# Reshaping a nanobody against a WYL domain-containing protein

The target is a WYL domain-containing protein from Oscillatoriales, or one domain of it: MFNEKTIEKIRASIFIALGDKDFFTRSQLLEALNRTGLKISSSQFTRDVELLSQCNIKGFTHFKYDKGYDRKSCEAMIAYRSLATSRGRAQAVYHLNTIIDLLEDNDNEQRSDYTTIECEATTVC

The starting nanobody, numbered sequentially rather than by an antibody scheme, is: QVQLVESGGGLVRTGGSLRLSCAASGSISSDLFFKWYRQAPGLQREWIATINDDGNTGYASSVEGRFTGSRENEETVYLYLNNLEPEDTAVYYCEVVDIRTLRSYWGQGTQVTVSS

Modelled complex:
């Protein structure tokens, strides 16, 4: 139940921020974060990107020279920032890959048993 | 059925203030994203503010520092319009997105007119 509400909020934030768009520049993603109430400074954005790059976050791709972010990278950034804002950085890093796995479920219906997913502890970075 | 009621618009002098409200009712969840837009005559509707389900806010640069959104409760938000300018004259719309269903609902709008 609690984890489902967390997933619902992150999924809604992704939907509201990204719509149907599959690619964002740095400035576009910063504005998308602003539009969901997850505004951060440009310097914090850079720190978030560096952190996610170092922590083997599923689907996250850091492009040199800020060429932009594919949809999966945008989703990871939004999920991370949503978790970090509500739960703090350490908890956000700890849970992020588990959250991404749940978001990647192509099932529009609830999973049959959402509480049975046991996730490995994420390396603290 | 979801119903949205915006209110609080009116006529105000340059430099004046107004408080808009948006109240959602009907068959919706209690976890709502509220977004404010405005549309001046002959222009496209413009996003101006978001109040998310946690009460955190975002603003378009055109209004940041002058407009403030706040959450009254899970179904009602306010938008405080300060230091109004004639360029702020528009119909102001509230959109609500139910975070569980991702369905979005719109109100009828409330007119704000700023005289010089």
């Amino acid at each position: 139940m609690f984890n489902e509400k967390t997933i619902e909020k992150i999924r809604a934030s992704i939907f509201i921020a990204l719509g149907d768009k599959d690619f964002f520049t740095r400035s576009q993603l910063l504005e998308a974060l602003n539009r969901t109430g997850l505004k951060i400074s440009s310097s914090q954005f850079t720190r978030d990107v560096e952190l996610l790059s170092q922590c083997n976050i599923k689907g996250f791709t850091h492009f040199k020279y800020d060429k932009g972010y594919d949809r999966k990278s945008c989703e990871a950034m939004i999920a991370y920032r949503s978790l970090a804002t509500s739960r703090g950085r350490a908890q956000a890093v700890y849970h992020l890959n588990t959250i991404i796995d749940l978001l990647e479920d192509n099932d529009n219906e609830q999973r049959s048993d959402y509480t049975t997913i046991e996730c490995e502890a994420t390396t603290v970075c | 059925q979801v119903q949205l009621v915006e209110s609080g618009g009116g006529l105000v002098r340059t430099g004046g203030s107004l408080r808009l409200s948006c109240a959602a009712s009907g068959s919706i969840s209690s976890d709502l994203f509220f977004k404010w837009y405005r549309q001046a005559p002959g222009l496209q509707r413009e996003w101006i503010a978001t109040i998310n389900d946690d009460g955190n806010t975002g603003y378009a640069s055109s209004v940041e520092g002058r407009f403030t959104g706040s959450r009254e409760n899970e179904e009602t938000v306010y938008l405080y319009l300060n230091n109004l300018e004639p360029e702020d004259t528009a119909v102001y719309y509230c959109e609500v997105v139910d975070i569980r269903t991702l369905r979005s609902y719109w109100g009828q709008g409330t007119q704000v007119t700023v005289s010089s």

All structures and changes in binding described here are computed predictions, and none has been measured.

## CDR1, CDR2 and the target loop at G37

The first variant combines F33Y in CDR1 with N52S and G58S in CDR2, and predicted affinity falls sharply. Originally, the binder's F33 rests against target I16 and T36, while its N52 hydrogen-bonds to the T36 backbone. Y33 keeps only I16, the shorter S52 has no stable partner, and binder T50 loses its packing against target R35 and T36. A new hydrogen bond from S58 to the backbone of target N34 apparently cannot compensate, although no single substitution can be blamed. The starting design remains the incumbent.

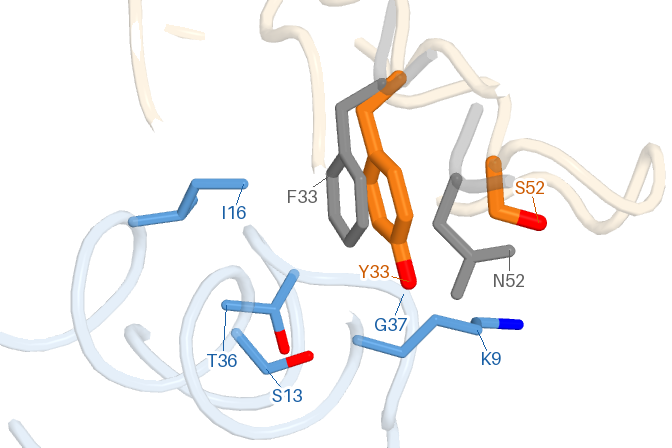
F33Y and N52S near target I16, T36 and G37, with old side chains in gray, new ones in orange and target residues in blue. Throughout, dashed lines are the polar contacts of just the one model drawn; only those that persist from model to model count as bonds in the text.

## CDR3, CDR2 and the target helix around K9

N56K in CDR2, together with R100L and L102M in CDR3, gives a much poorer predicted binder. In the incumbent, N56 lies against target G37, R100 grazes target E8, and L102 covers target A12 and F15. The variant cannot be placed reliably on the target, so neither its contacts nor the cost of each change can be read.

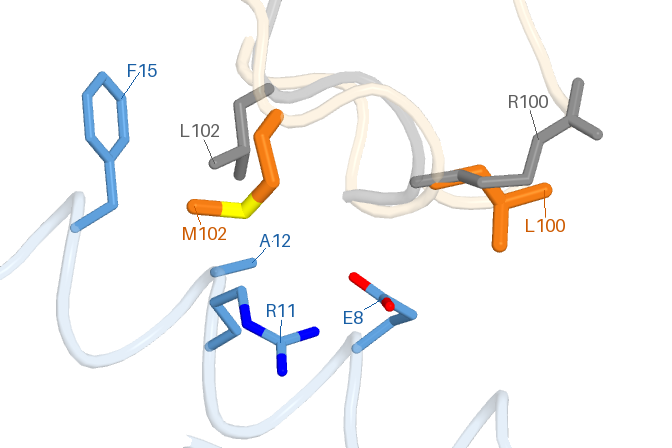
L102M and R100L beside target E8, R11, A12 and F15.

With I99V alone in CDR3, predicted affinity rises. Isoleucine contacts only target A12, whereas valine, one carbon smaller, sits against E8, K9 and A12. Trimming the side chain probably lets it settle closer to the helix, where even charged residues offer nonpolar stems to pack against. This variant becomes the incumbent.

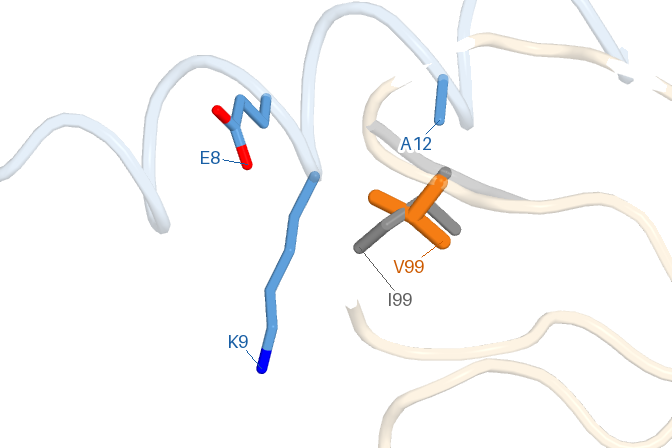
I99V beside target E8, K9 and A12.

The next variant, D53Q and N56L in CDR2 with V99Y in CDR3, is strongly disfavored by the calculation. No dependable bound arrangement emerges. Glutamine lacks the charge behind the salt bridge from D53 to target K9, leucine replaces a polar group beside target G37, and tyrosine may be too bulky for the space valine fills. Any of these could contribute.

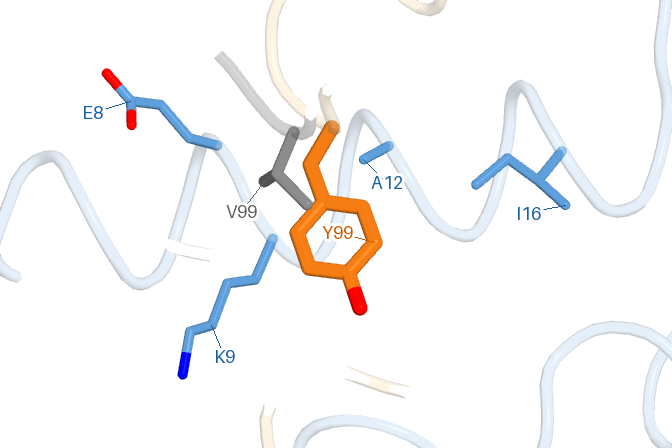
V99Y, with the variant laid onto the incumbent's pose, near target E8, K9, A12 and I16.

D53E on its own is predicted to bind worse. Glutamate keeps the negative charge and still lies along target K9, but the salt bridge is gone. Binder W47 gains contact with target N34, while binder D31 loses its salt bridge to target K5, and V99 and R100 both lose their packing against target E8. A salt bridge needs geometry as well as charge, and the extra methylene seems to upset the fit in this setting.

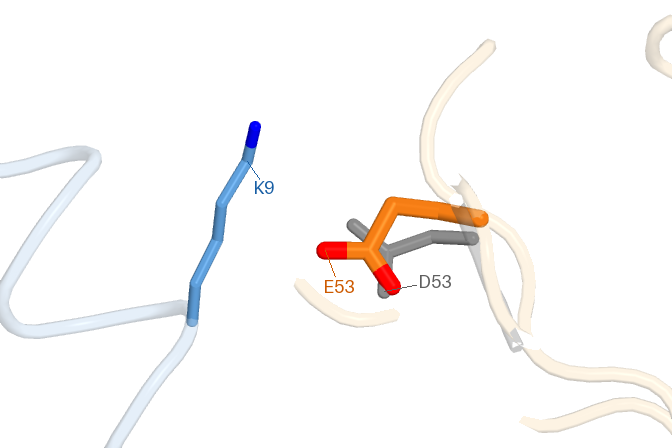
D53E beside target K9, with the old binder laid onto the new pose.

Combining D54P and N56S in CDR2 with L102W in CDR3 is computed to be highly unfavorable, and the position of the binder becomes uncertain. Proline cannot reproduce the salt bridge between D54 and target K9, and it constrains the backbone. Serine offers less surface to target G37, and tryptophan may crowd target A12 and F15. These possible causes cannot be separated.

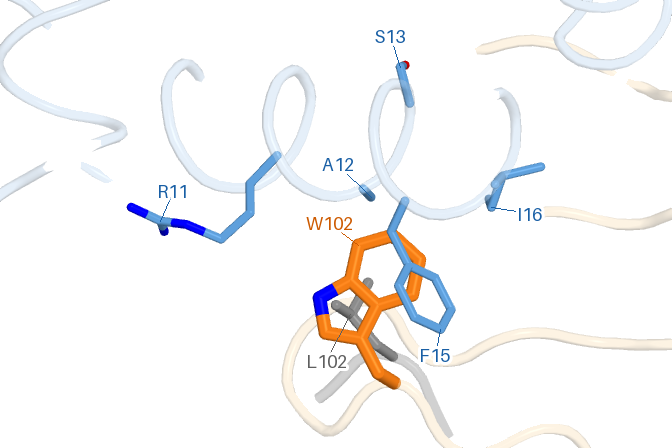
L102W, with the variant laid onto the incumbent's pose, near target A12, F15 and I16.

## CDR2 against target N34 to G37, and the CDR1 rim

Predicted affinity drops steeply with T50A in CDR2. The incumbent's threonine does two jobs, hydrogen-bonding to the backbone of target R35 and packing against R35 and T36. Alanine lacks both the hydroxyl and the branch, and the variant has no well-defined placement. This suggests that threonine's small, partly polar side chain anchors the binder here.

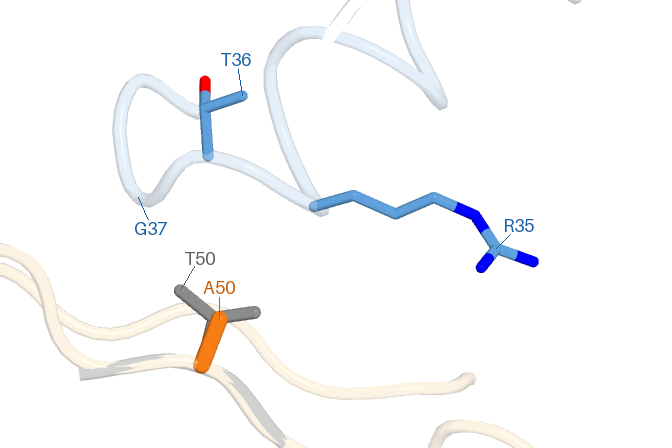
T50A, with the variant laid onto the incumbent's pose, beside target R35, T36 and G37.

G58N, also in CDR2, is a far poorer predicted binder. G58 only brushes target N34 and G37, yet asparagine leaves no credible model of the complex. Having no side chain, glycine may be what allows the target to approach so closely. A residue can matter even when it makes little contact.

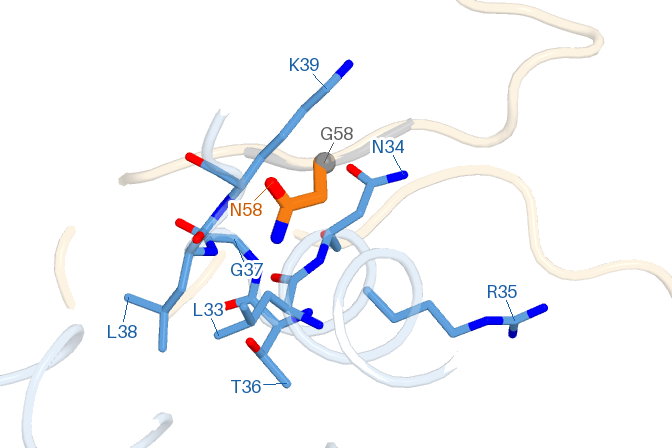
G58N, with the variant laid onto the incumbent's pose, near target residues L33 to K39.

The calculation favors S30G in CDR1. Neither serine nor glycine holds a lasting contact with the target, so contacts do not explain the gain. Greater backbone freedom next to binder D31 is one possibility. The new incumbent carries S30G and I99V.

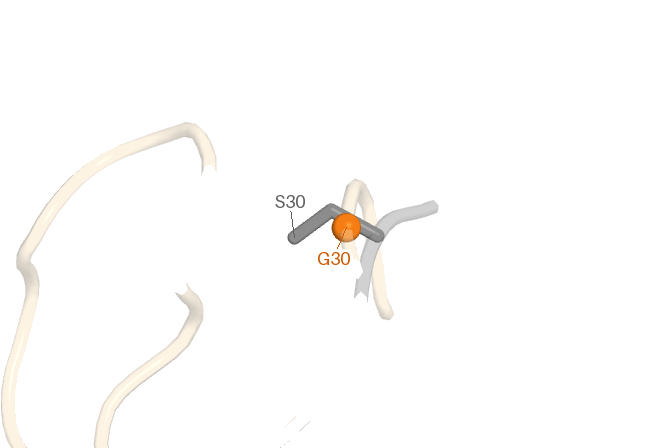
S30G, with no target residue close enough to be drawn.

Y59F in CDR2 leaves predicted affinity about the same. Both residues hydrogen-bond to target N34 through their own backbone, which probably explains why the ring's hydroxyl is dispensable. The incumbent keeps Y59.

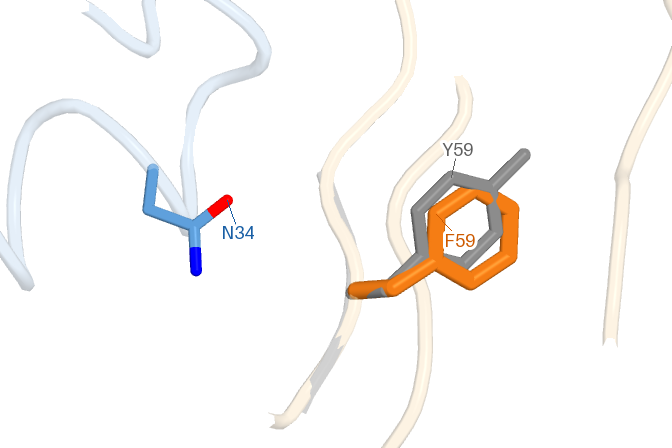
Y59F beside target N34.

## Around target K9, I16 and T36

A variant with D53E and D54N in CDR2 and V97I in CDR3 is predicted to bind better. Both aspartates give up their salt bridges to target K9, but E53 still rests along the lysine and N54 hydrogen-bonds to it. I97 meets target I16 as valine does, with an extra carbon that may fill this hydrophobic contact more fully.

D53E alone is unfavorable in the earlier background, so its effect either depends on its surroundings or is outweighed here. No substitution can take individual credit, and all three pass into the incumbent.

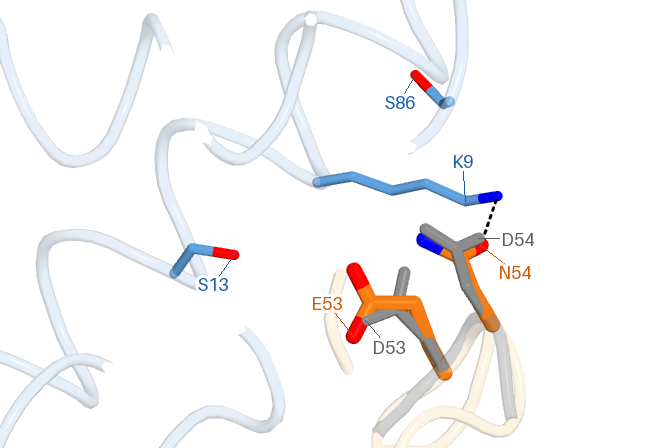
D53E and D54N near target K9, S13 and S86.

F33L in CDR1 lowers predicted affinity greatly. Phenylalanine spans target I16 and T36, while leucine hardly reaches either. Other contacts go too: the hydrogen bond from N54 to target K9, and the packing of N56 and R100 against target G37 and E8, respectively. Hydrophobicity alone seems insufficient, and the ring's reach may help seat the whole interface.

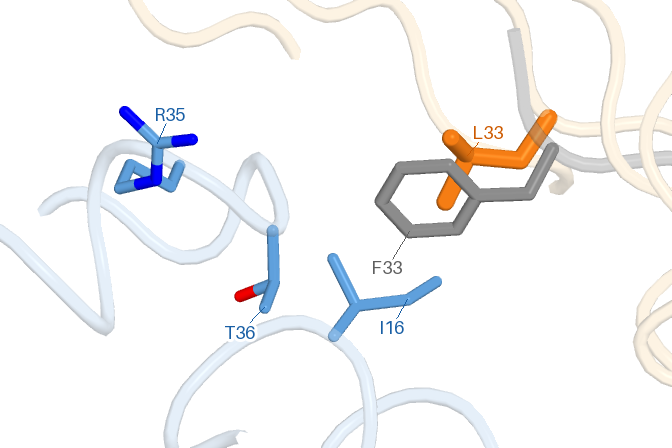
F33L near target I16, R35 and T36.

Back in CDR2, T50Q is heavily disfavored by the calculation, which yields no trustworthy pose. Glutamine can form hydrogen bonds, but its polar group lies farther out on a flexible chain. It probably cannot match threonine's close fit against target R35 and T36.

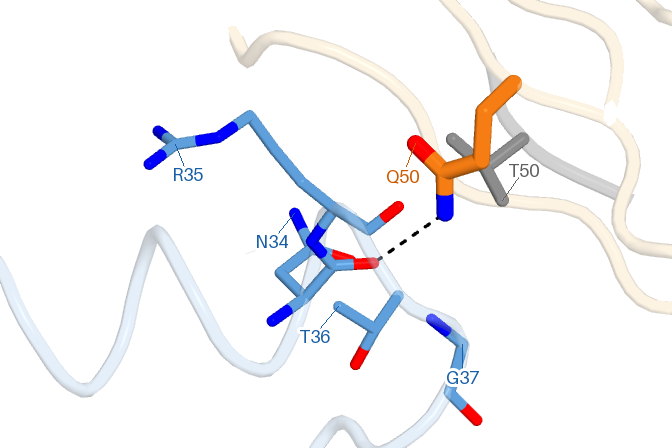
T50Q beside target residues N34 to G37.

T50Y is also predicted to bind much worse. The ring lies against target R35 and G37, without threonine's backbone hydrogen bond or its contact with T36. Elsewhere, binder K35 gains a hydrogen bond to the backbone of target I16, I97 reaches target F15, and L102 reaches target R11. In exchange, binder N52 loses its bond to the T36 backbone, while D31 and E53 lose their hold on target K9. The bulky ring appears to shift the binder into a less suitable position, despite the new contacts.

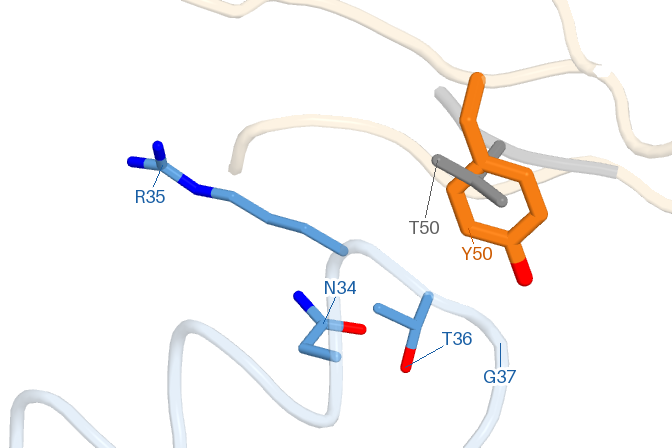
T50Y near target N34, R35, T36 and G37.

## The flanks of the site, at target F15, K5 and G37

Predicted affinity falls with L102Y in CDR3. Tyrosine touches target A12 and F15 just as leucine does, so the contacts offer no clear explanation. This nonpolar patch may suit a compact aliphatic side chain better than a ring bearing a hydroxyl.

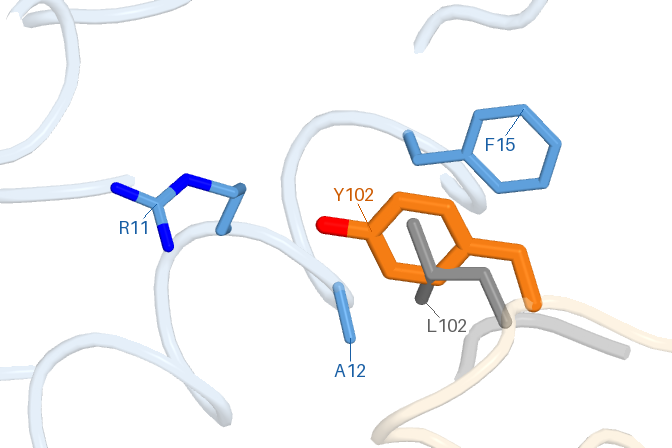
L102Y beside target R11, A12 and F15.

D31N and F33Y in CDR1, combined with N56R in CDR2, make a poorer predicted binder. In the incumbent, D31 forms salt bridges with target K5 and K9, which neutral N31 only skims. Y33 retains target I16 and T36 and adds a hydrogen bond to the T36 backbone, while R56 keeps target G37 and extends to T85. The lost charge pairing may outweigh these additions, though the variant does not isolate it.

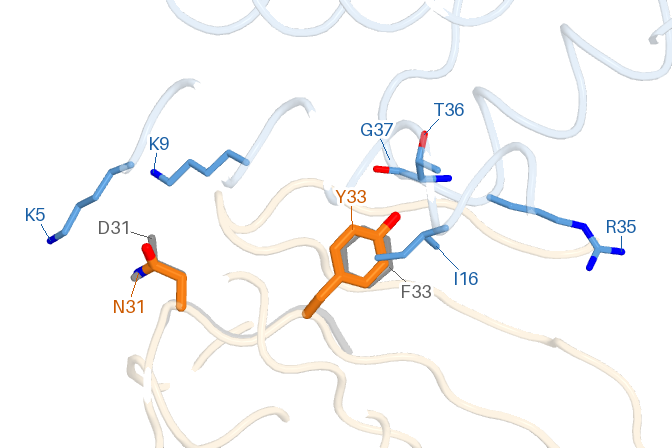
F33Y and D31N near target K5, K9, I16 and T36.

G58E in CDR2 is computed to be very unfavorable. Glycine lightly touches target N34 and G37, whereas with glutamate no convincing complex is found. Serine, asparagine and glutamate here all accompany large predicted losses, serine alongside other changes, which points more toward a need for glycine's size or flexibility than toward charge.

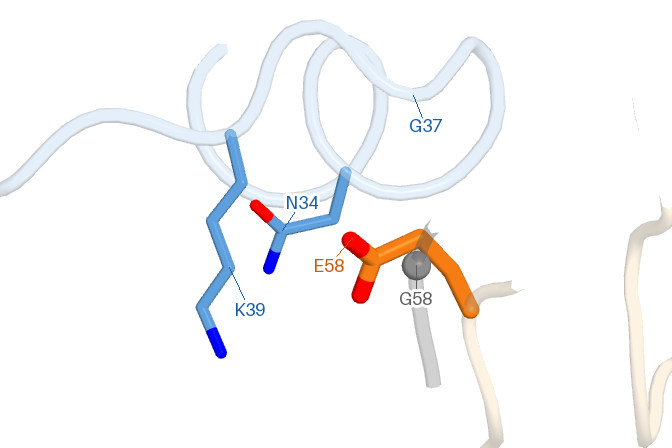
G58E near target N34, G37 and K39.

## The whole interface

The best design carries S30G, D53E, D54N, V97I and I99V, and is predicted to bind far better than the starting nanobody, with a confidently modelled interface.

Its sequence is: QVQLVESGGGLVRTGGSLRLSCAASGSISGDLFFKWYRQAPGLQREWIATINENGNTGYASSVEGRFTGSRENEETVYLYLNNLEPEDTAVYYCEVIDVRTLRSYWGQGTQVTVSS

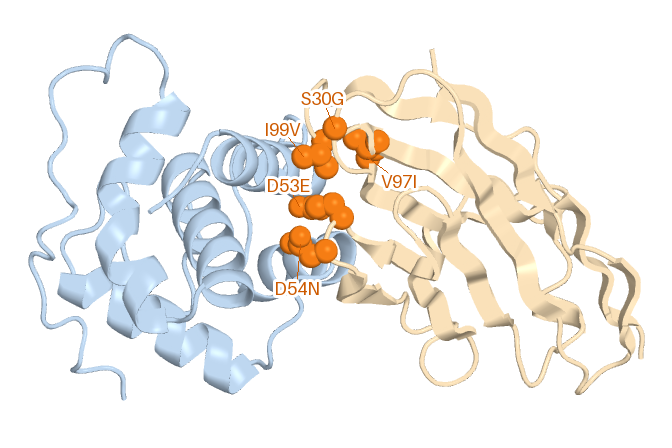
The final complex, with the target in pale blue, the binder in pale orange and the side chains that differ from the start as orange spheres.

Against target N34 to G37, the predictions favor a close fit built on backbone hydrogen bonds. The binder's T50 and G58 tolerate none of the replacements tried, and F33 bridges target T36 and I16 better than leucine does. Binder W47, N52, N56 and the backbone of residue 59 complete this surface, with either tyrosine or phenylalanine acceptable at 59, and E64 pairs with target K39 nearby.

Along the target helix from E8 to I16, the predictions favor branched aliphatic side chains in CDR3: valine at 99, leucine at 102 and, as part of a combination, isoleucine at 97. Polar partners surround them, with binder D31 facing target K5 and K9, E53 and N54 together facing K9, and R100 pairing with E8. Glycine is favored at binder position 30, just outside the contact area.

The calculations argue against resizing binder residue 50, adding a side chain at 58, losing the ring at 33 or placing a large aromatic at 102. Less firmly, because the evidence comes from combined substitutions, they also disfavor bulk at 99 and loss of the negative charge at 31.